The nanobody in this design run covers a patch where a helix lies beside the edge of a β-sheet, on a UPF0033 domain-containing protein from Thermosynechococcus. The patch offers exposed strand backbone for hydrogen bonding, along with hydrophobic side chains set among charged ones.

The target sequence: METLDLRGTPCPLNFVRTKLRLQQLPPQQPLEVWLDAGEPIEQVPDSLRMAGYEVLRIEPRQDYFALQVQRPA

The starting nanobody: QVQLVESGGGLVQAGGSLRLSCAASGRTSSLEATGWFRQAPGKEREFVAAILLSIGFAYYADSVKGRFTISRDNAKNTVYLQMNSLKPEDTAVYYCAAQRENYISRSPEEYDYWGQGTQVTVSS

Every structure and outcome here comes from computer prediction, and nothing is measured at the bench. Residues are numbered sequentially along each chain, without an antibody numbering scheme.

In the starting model, the binder's CDR2 loop reaches from target I41, P45 and R49 on the helix to I58, P60 and F65 on the sheet. CDR3 runs along the edge strand, hydrogen bonding to the backbone of target L56 and I58. Each round mutates the template, meaning the best binder so far.

## Round 1: I55F/F57P

What happens when CDR2 takes a phenylalanine at 55 and a proline at 57? Predicted affinity decreases sharply. In the template, binder I55 rests against target P60 and F65, and binder F57 against target I41, I58 and F65. The mutant cannot be placed reliably. Proline removes an aromatic ring and constrains the backbone, but either mutation could be responsible.

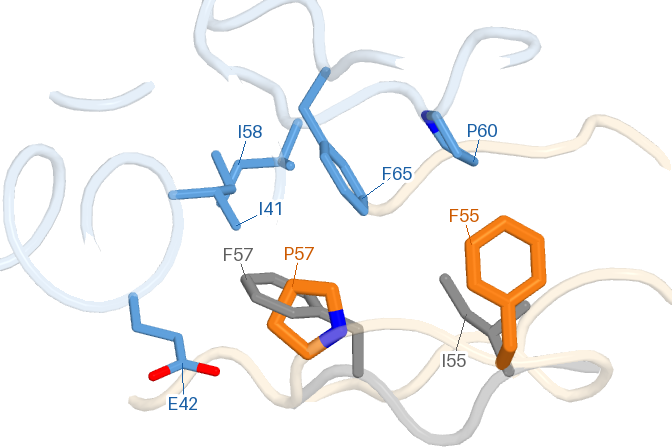
I55F/F57P near target I41, I58, P60 and F65, with old side chains in gray, new ones in orange and target residues in blue. Only one of the repeated predictions is pictured each time, with dashes for its possible hydrogen bonds; the text follows the consensus of the predictions, so the two can differ.

## Round 2: Y103K

How does lysine fare in place of this CDR3 tyrosine? It scores below the template. The tyrosine lies against target R57 and E59, while lysine keeps the E59 contact and brings a positive charge near R57. Elsewhere, binder F57 loses target F65, and binder K65 stops packing against target D46. The contacts don't establish which change matters.

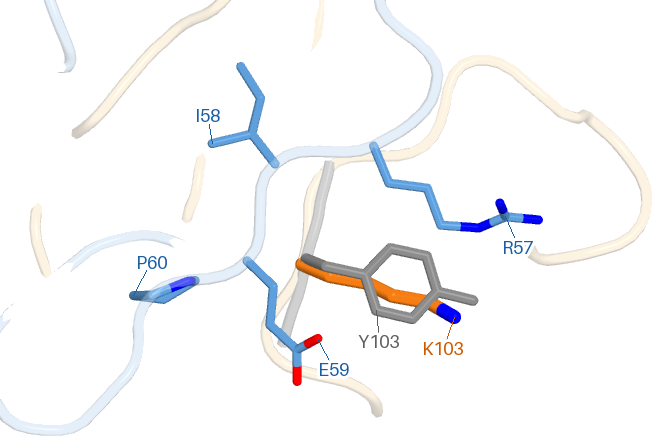
Y103K beside target R57, I58, E59 and P60.

## Round 3: F57I/R106A

What comes of smaller side chains at 57 in CDR2 and 106 in CDR3? The pair ranks far worse, with no dependable binding pose. Binder 57 gives up the ring that meets target I41, I58 and F65, and binder 106, which lies against target L56, loses most of its side chain. Their effects can't be separated here.

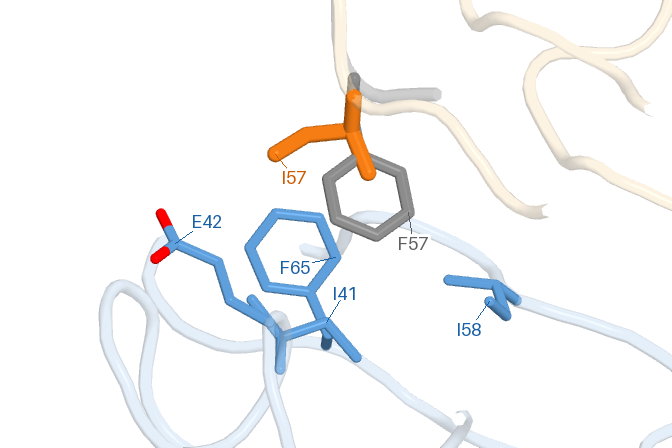
F57I among target I41, E42, I58 and F65.

## Round 4: I55R/I104Y

Can two isoleucines become arginine and tyrosine? The change is computed to be strongly unfavorable, and the binder's placement becomes uncertain. Arginine puts a charge where binder I55 meets the nonpolar target P60 and F65. Tyrosine adds bulk where binder I104 pairs its backbone with target I58. Either could disturb the fit.

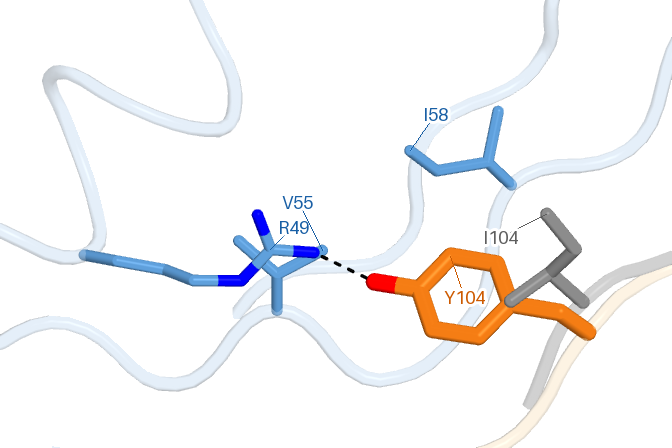
I104Y with target R49, V55 and I58.

## Round 5: Y59M/E110Q

What about methionine at 59 in CDR2 with glutamine at 110 in CDR3? This design scores far below the template. Binder Y59 spans target P45, R49, V55 and I58 and hydrogen bonds to R49, whereas methionine only grazes I58. The salt bridge from binder E110 to target R57 also dwindles to a faint contact, so the model loses interactions with both helix and strand.

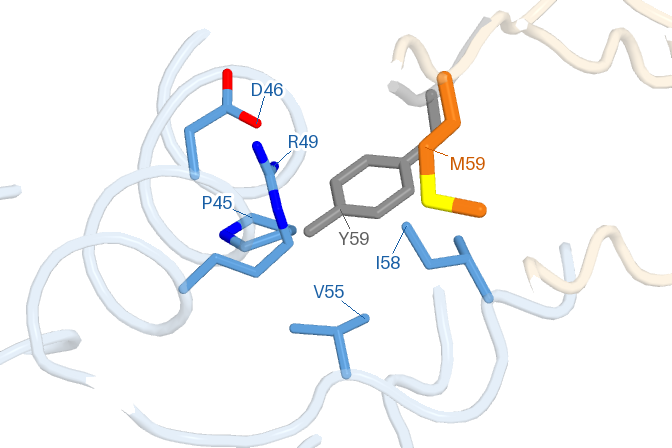
Y59M facing target P45, D46, R49, V55 and I58.

## Round 6: I55M/Y103R

How do methionine at 55 and arginine at 103 do together? Predicted affinity increases, and the pair enters the template. Binder M55 keeps the contacts with target P60 and F65, a natural setting for a flexible hydrophobic side chain. Binder R103 lies against target E59, close to the like charge of target R57. These contacts resemble those of the lysine design in round 2, including the same losses elsewhere, so they don't explain the gain.

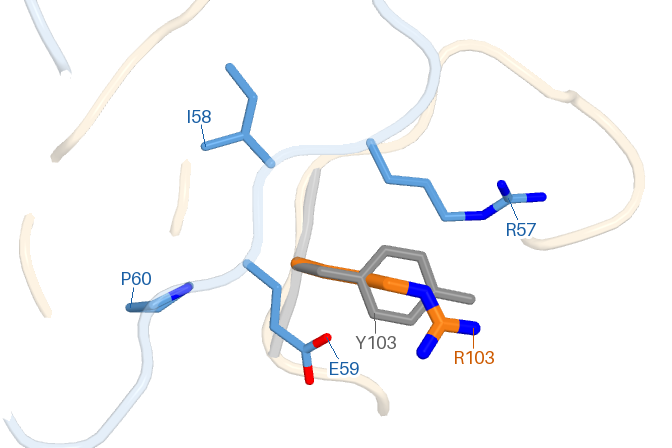
Y103R alongside target R57, I58, E59 and P60.

## Round 7: E110Q

What does E110Q do alone? It ranks worse than the new template. Binder E110 packs against target R57 and forms a salt bridge with it, while neutral glutamine offers just a hydrogen bond. Binder N102 also loses touch with target P60. The likely lesson is that the charge pairing contributes something a hydrogen bond doesn't replace.

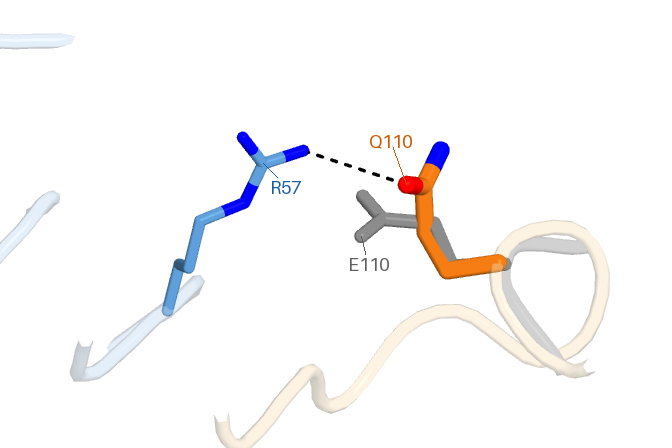
E110Q opposite target R57.

## Round 8: M55V/I104S

Does shrinking 55 to valine and 104 to serine change the picture? Predicted affinity drops steeply, and no reliable pose emerges. Valine has less reach than methionine toward target P60 and F65. Serine could in principle keep the backbone bond to target I58, but it removes a hydrophobic, strand-favoring side chain. Neither mutation can be singled out.

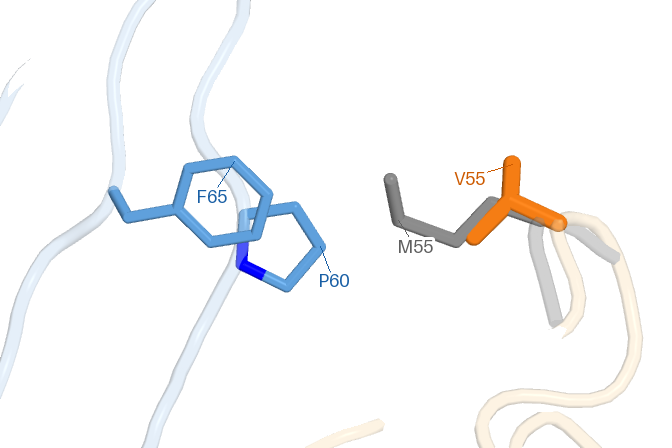
M55V laid onto the template's pose, near target P60 and F65.

## Round 9: I104W

How does CDR3 take a tryptophan at 104? The mutation is computed to be highly unfavorable, leaving the complex poorly defined. Binder I104 bonds to target I58 through its backbone, yet its side chain evidently matters. A β-branched isoleucine may hold the loop in a shape suited to strand pairing.

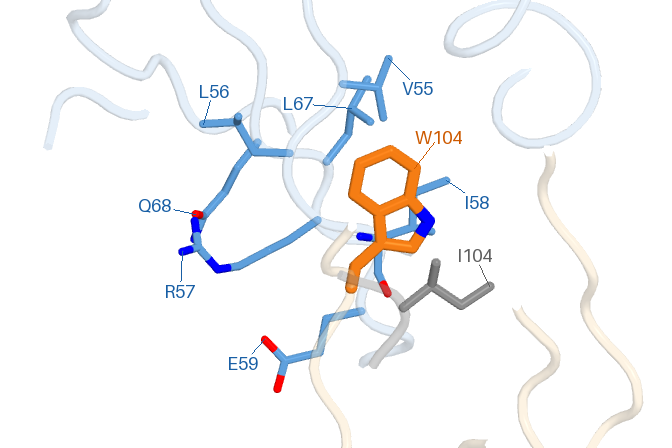
I104W overlaid on the template's pose, with target V55 through E59, L67 and Q68.

## Round 10: F57Y/Q99L

What follows from tyrosine at 57 and leucine at 99 in CDR3? The design scores above the template and replaces it. Binder Y57 keeps the ring contacts with target I41 and I58, touches target E42, and adds a hydrogen bond to the backbone of I41. Binder 99 has no consistent target contact before or after. The new bond is a plausible cause, though an indirect effect of the leucine remains possible.

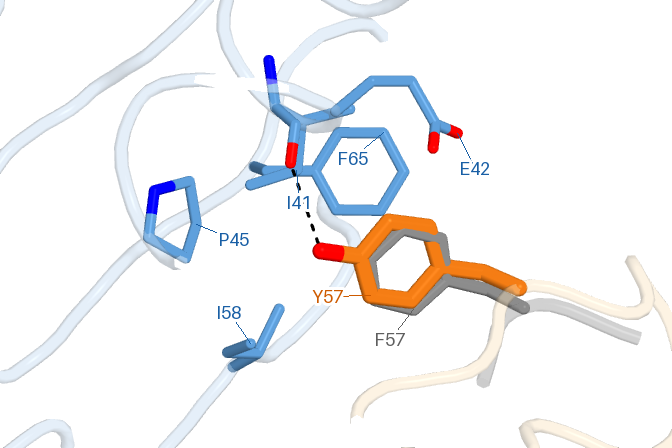
F57Y with target I41, E42, P45, I58 and F65.

## Round 11: N102M/I104Q

Can CDR3 carry methionine at 102 and glutamine at 104? The result ranks far worse and has no trustworthy pose. In the template, binder N102 touches target P60 and binder I104 pairs with target I58. Losing the isoleucine may again unsettle the loop, although N102M could contribute.

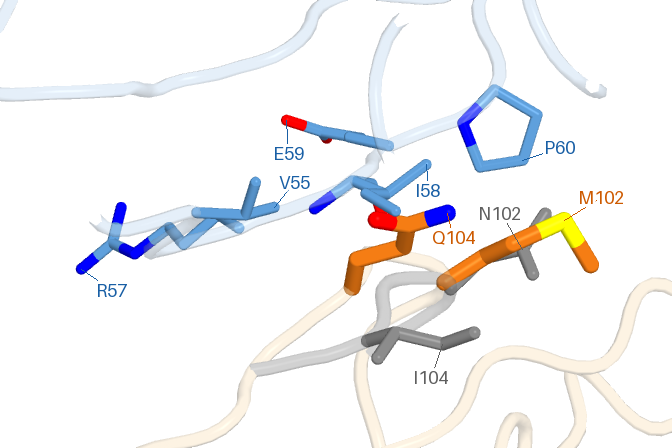
N102M/I104Q placed on the template's pose, beside target V55 and R57 through P60.

## Round 12: S107F

What if the small CDR3 serine at 107 becomes phenylalanine? The swap is computed to be favorable and is carried forward. The serine makes no lasting contact, but the ring reaches target L56 and R57. It probably adds nonpolar packing against the leucine and the hydrocarbon stretch of the arginine.

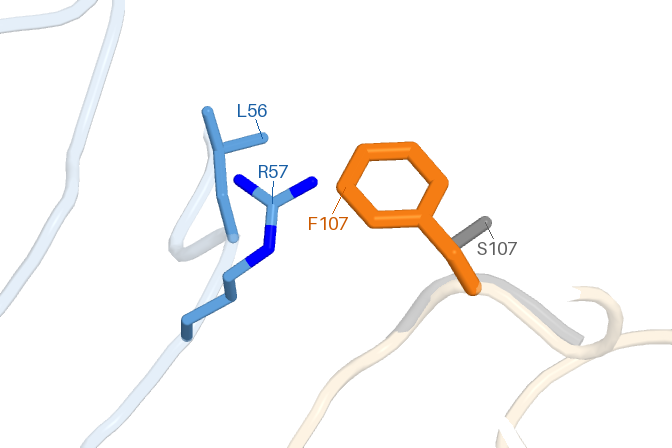
S107F next to target L56 and R57.

## Round 13: Y57W/R106I

Where do tryptophan at 57 and isoleucine at 106 leave the design? Predicted affinity decreases. Tryptophan contacts target I41, I58 and F65 and hydrogen bonds to target E42, but lacks tyrosine's bond to the I41 backbone. Isoleucine keeps the packing and backbone bond with target L56 while losing a salt bridge to target E54. Each mutation gives up a polar interaction, and this round alone can't apportion the cost.

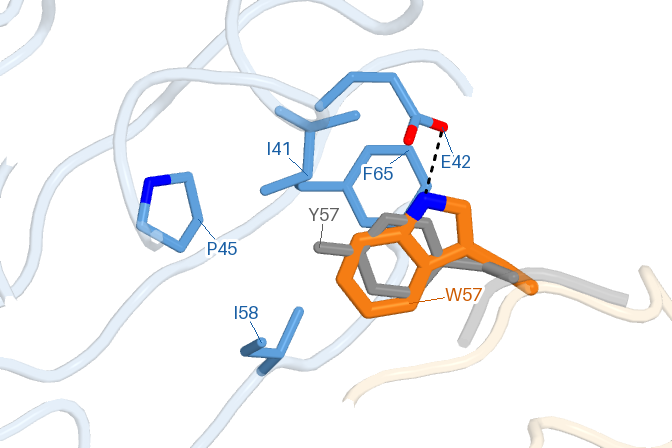
Y57W amid target I41, E42, P45, I58 and F65.

## Round 14: S105L

How does leucine do in place of the CDR3 serine at 105? It scores far below the template. Binder S105 only brushes target L56 and R57, and with leucine the binder no longer docks convincingly. There may be little room for a larger side chain between the two binder residues that pair with the target strand.

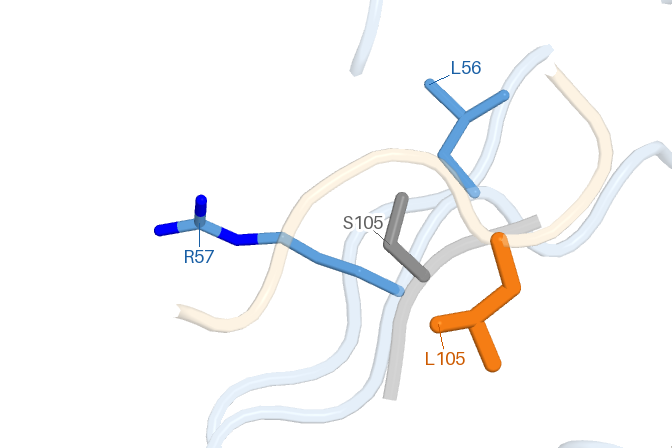
S105L by target L56 and R57.

## Round 15: N102Y

Does an aromatic ring suit position 102? The tyrosine variant ranks worse. Both the old asparagine and the new tyrosine rest against target P60, so the larger residue finds no new partner. The contacts leave the decline unexplained.

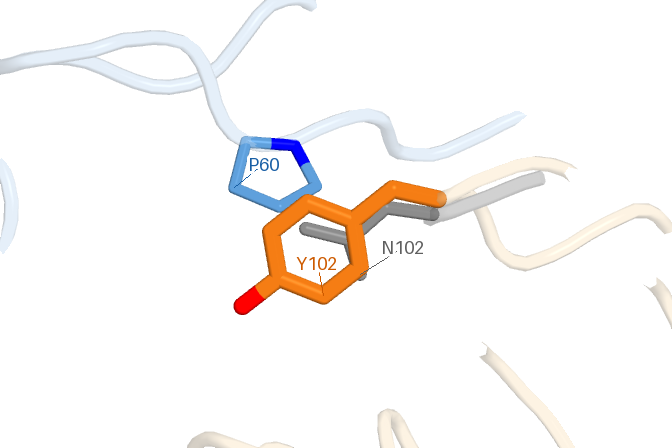
N102Y at target P60.

## Round 16: R106I

What does R106I do by itself? Predicted affinity is essentially unchanged, and the template keeps its arginine. The salt bridge to target E54 disappears, while the packing and backbone bond with target L56 persist. That bridge therefore looks dispensable, which points to Y57W as the likely cost in round 13.

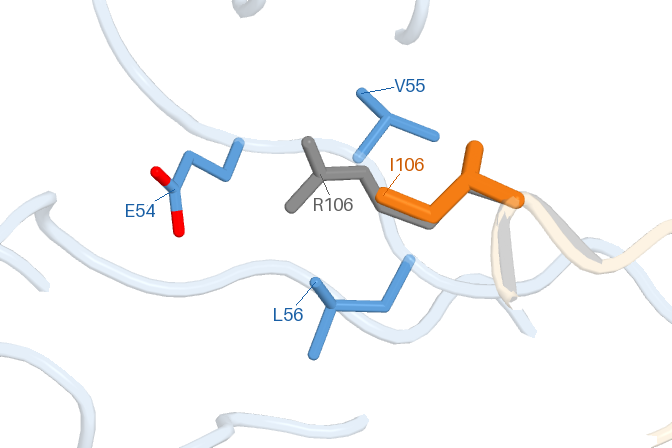
R106I along target E54, V55 and L56.

## Round 17: Y57R/F107D

What happens when two aromatic residues become charged? The pair is computed to be very unfavorable, with no clear binding pose. The binder loses the ring at 57 that covers target I41 and I58, and the ring at 107 that covers target L56 and R57. Charged groups are probably poor substitutes for this packing, though their separate effects are unknown.

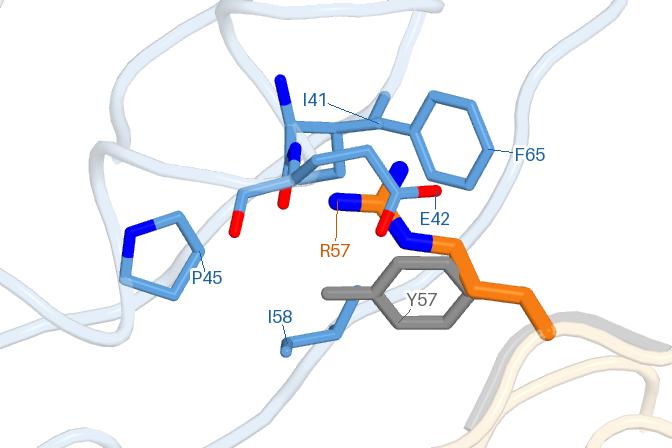
Y57R superimposed on the template's pose, with target I41, E42, P45, I58 and F65.

## Round 18: L52Y/N102Y

How do tyrosines at 52 in CDR2 and 102 in CDR3 fare together? They rank far worse, and the model cannot settle on a placement. Binder L52 and N102 both touch target P60, so two larger rings may crowd that spot. The drop exceeds that of N102Y alone, suggesting that L52Y adds to the cost, at least in this pairing.

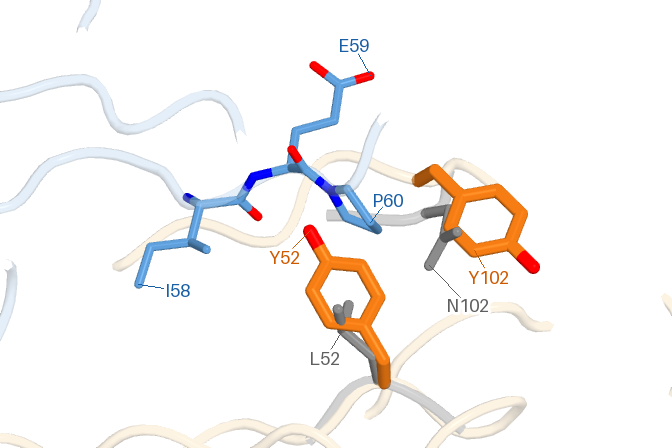
L52Y/N102Y laid onto the template's pose, around target I58, E59 and P60.

## Round 19: R103Y

What if position 103 returns to its original tyrosine? The reversion scores below the template. Tyrosine regains packing with target R57, keeps target E59 and removes the like-charge pairing, but binder F107 loses its contact with target R57. Arginine is thus preferred in this setting, perhaps because tyrosine competes with F107 for the same surface. Given lysine's result in round 2, positive charge alone is an unlikely explanation.

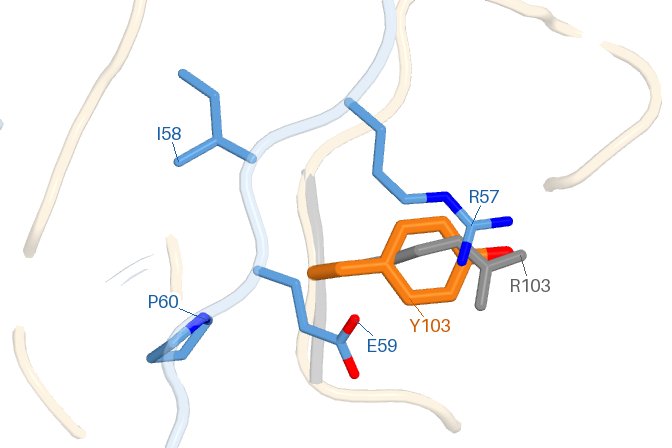
R103Y near target R57, I58, E59 and P60.

## The final design

The best design carries I55M/F57Y/Q99L/Y103R/S107F, from rounds 6, 10 and 12. It ranks far better than the starting nanobody, and its interface is predicted with confidence.

Its sequence: QVQLVESGGGLVQAGGSLRLSCAASGRTSSLEATGWFRQAPGKEREFVAAILLSMGYAYYADSVKGRFTISRDNAKNTVYLQMNSLKPEDTAVYYCAALRENRISRFPEEYDYWGQGTQVTVSS

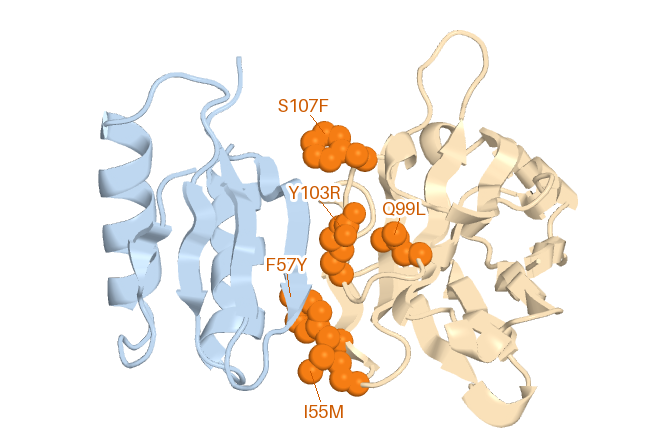
The whole final complex, with the target in pale blue, the binder in pale orange and side chains that differ from the start as orange spheres.

## What this target wants

The predictions favor a CDR3 that pairs with the target's edge strand, through backbone bonds from binder 104 and 106 to target I58 and L56. They favor isoleucine at 104 and a small serine at 105, while 106 accepts arginine or isoleucine. Every design that replaces I104 ranks far worse, though only tryptophan is tried alone. Around this pairing, the preferred residues are an aromatic at 107 over target L56 and R57, a negative charge at 110 for target R57, and arginine at 103 beside target E59.

In CDR2, the models favor hydrophobic packing with well-placed hydrogen bonds. Binder Y57 covers target I41 and I58 and bonds to the I41 backbone, while binder Y59 bridges helix and strand and bonds to target R49. Binder L52 and M55 supply nonpolar contact around target P60. The framework adds modelled salt bridges from binder D62 to target R49 and from binder K65 to target D46, although no round tests them.

The predictions argue against extra bulk at binder 52, 102, 104 and 105, against tryptophan at 57, and against neutralizing 110. Designs that remove the rings at 57, 59 or 107 also score far lower, with the caution that each of those changes comes with a second mutation.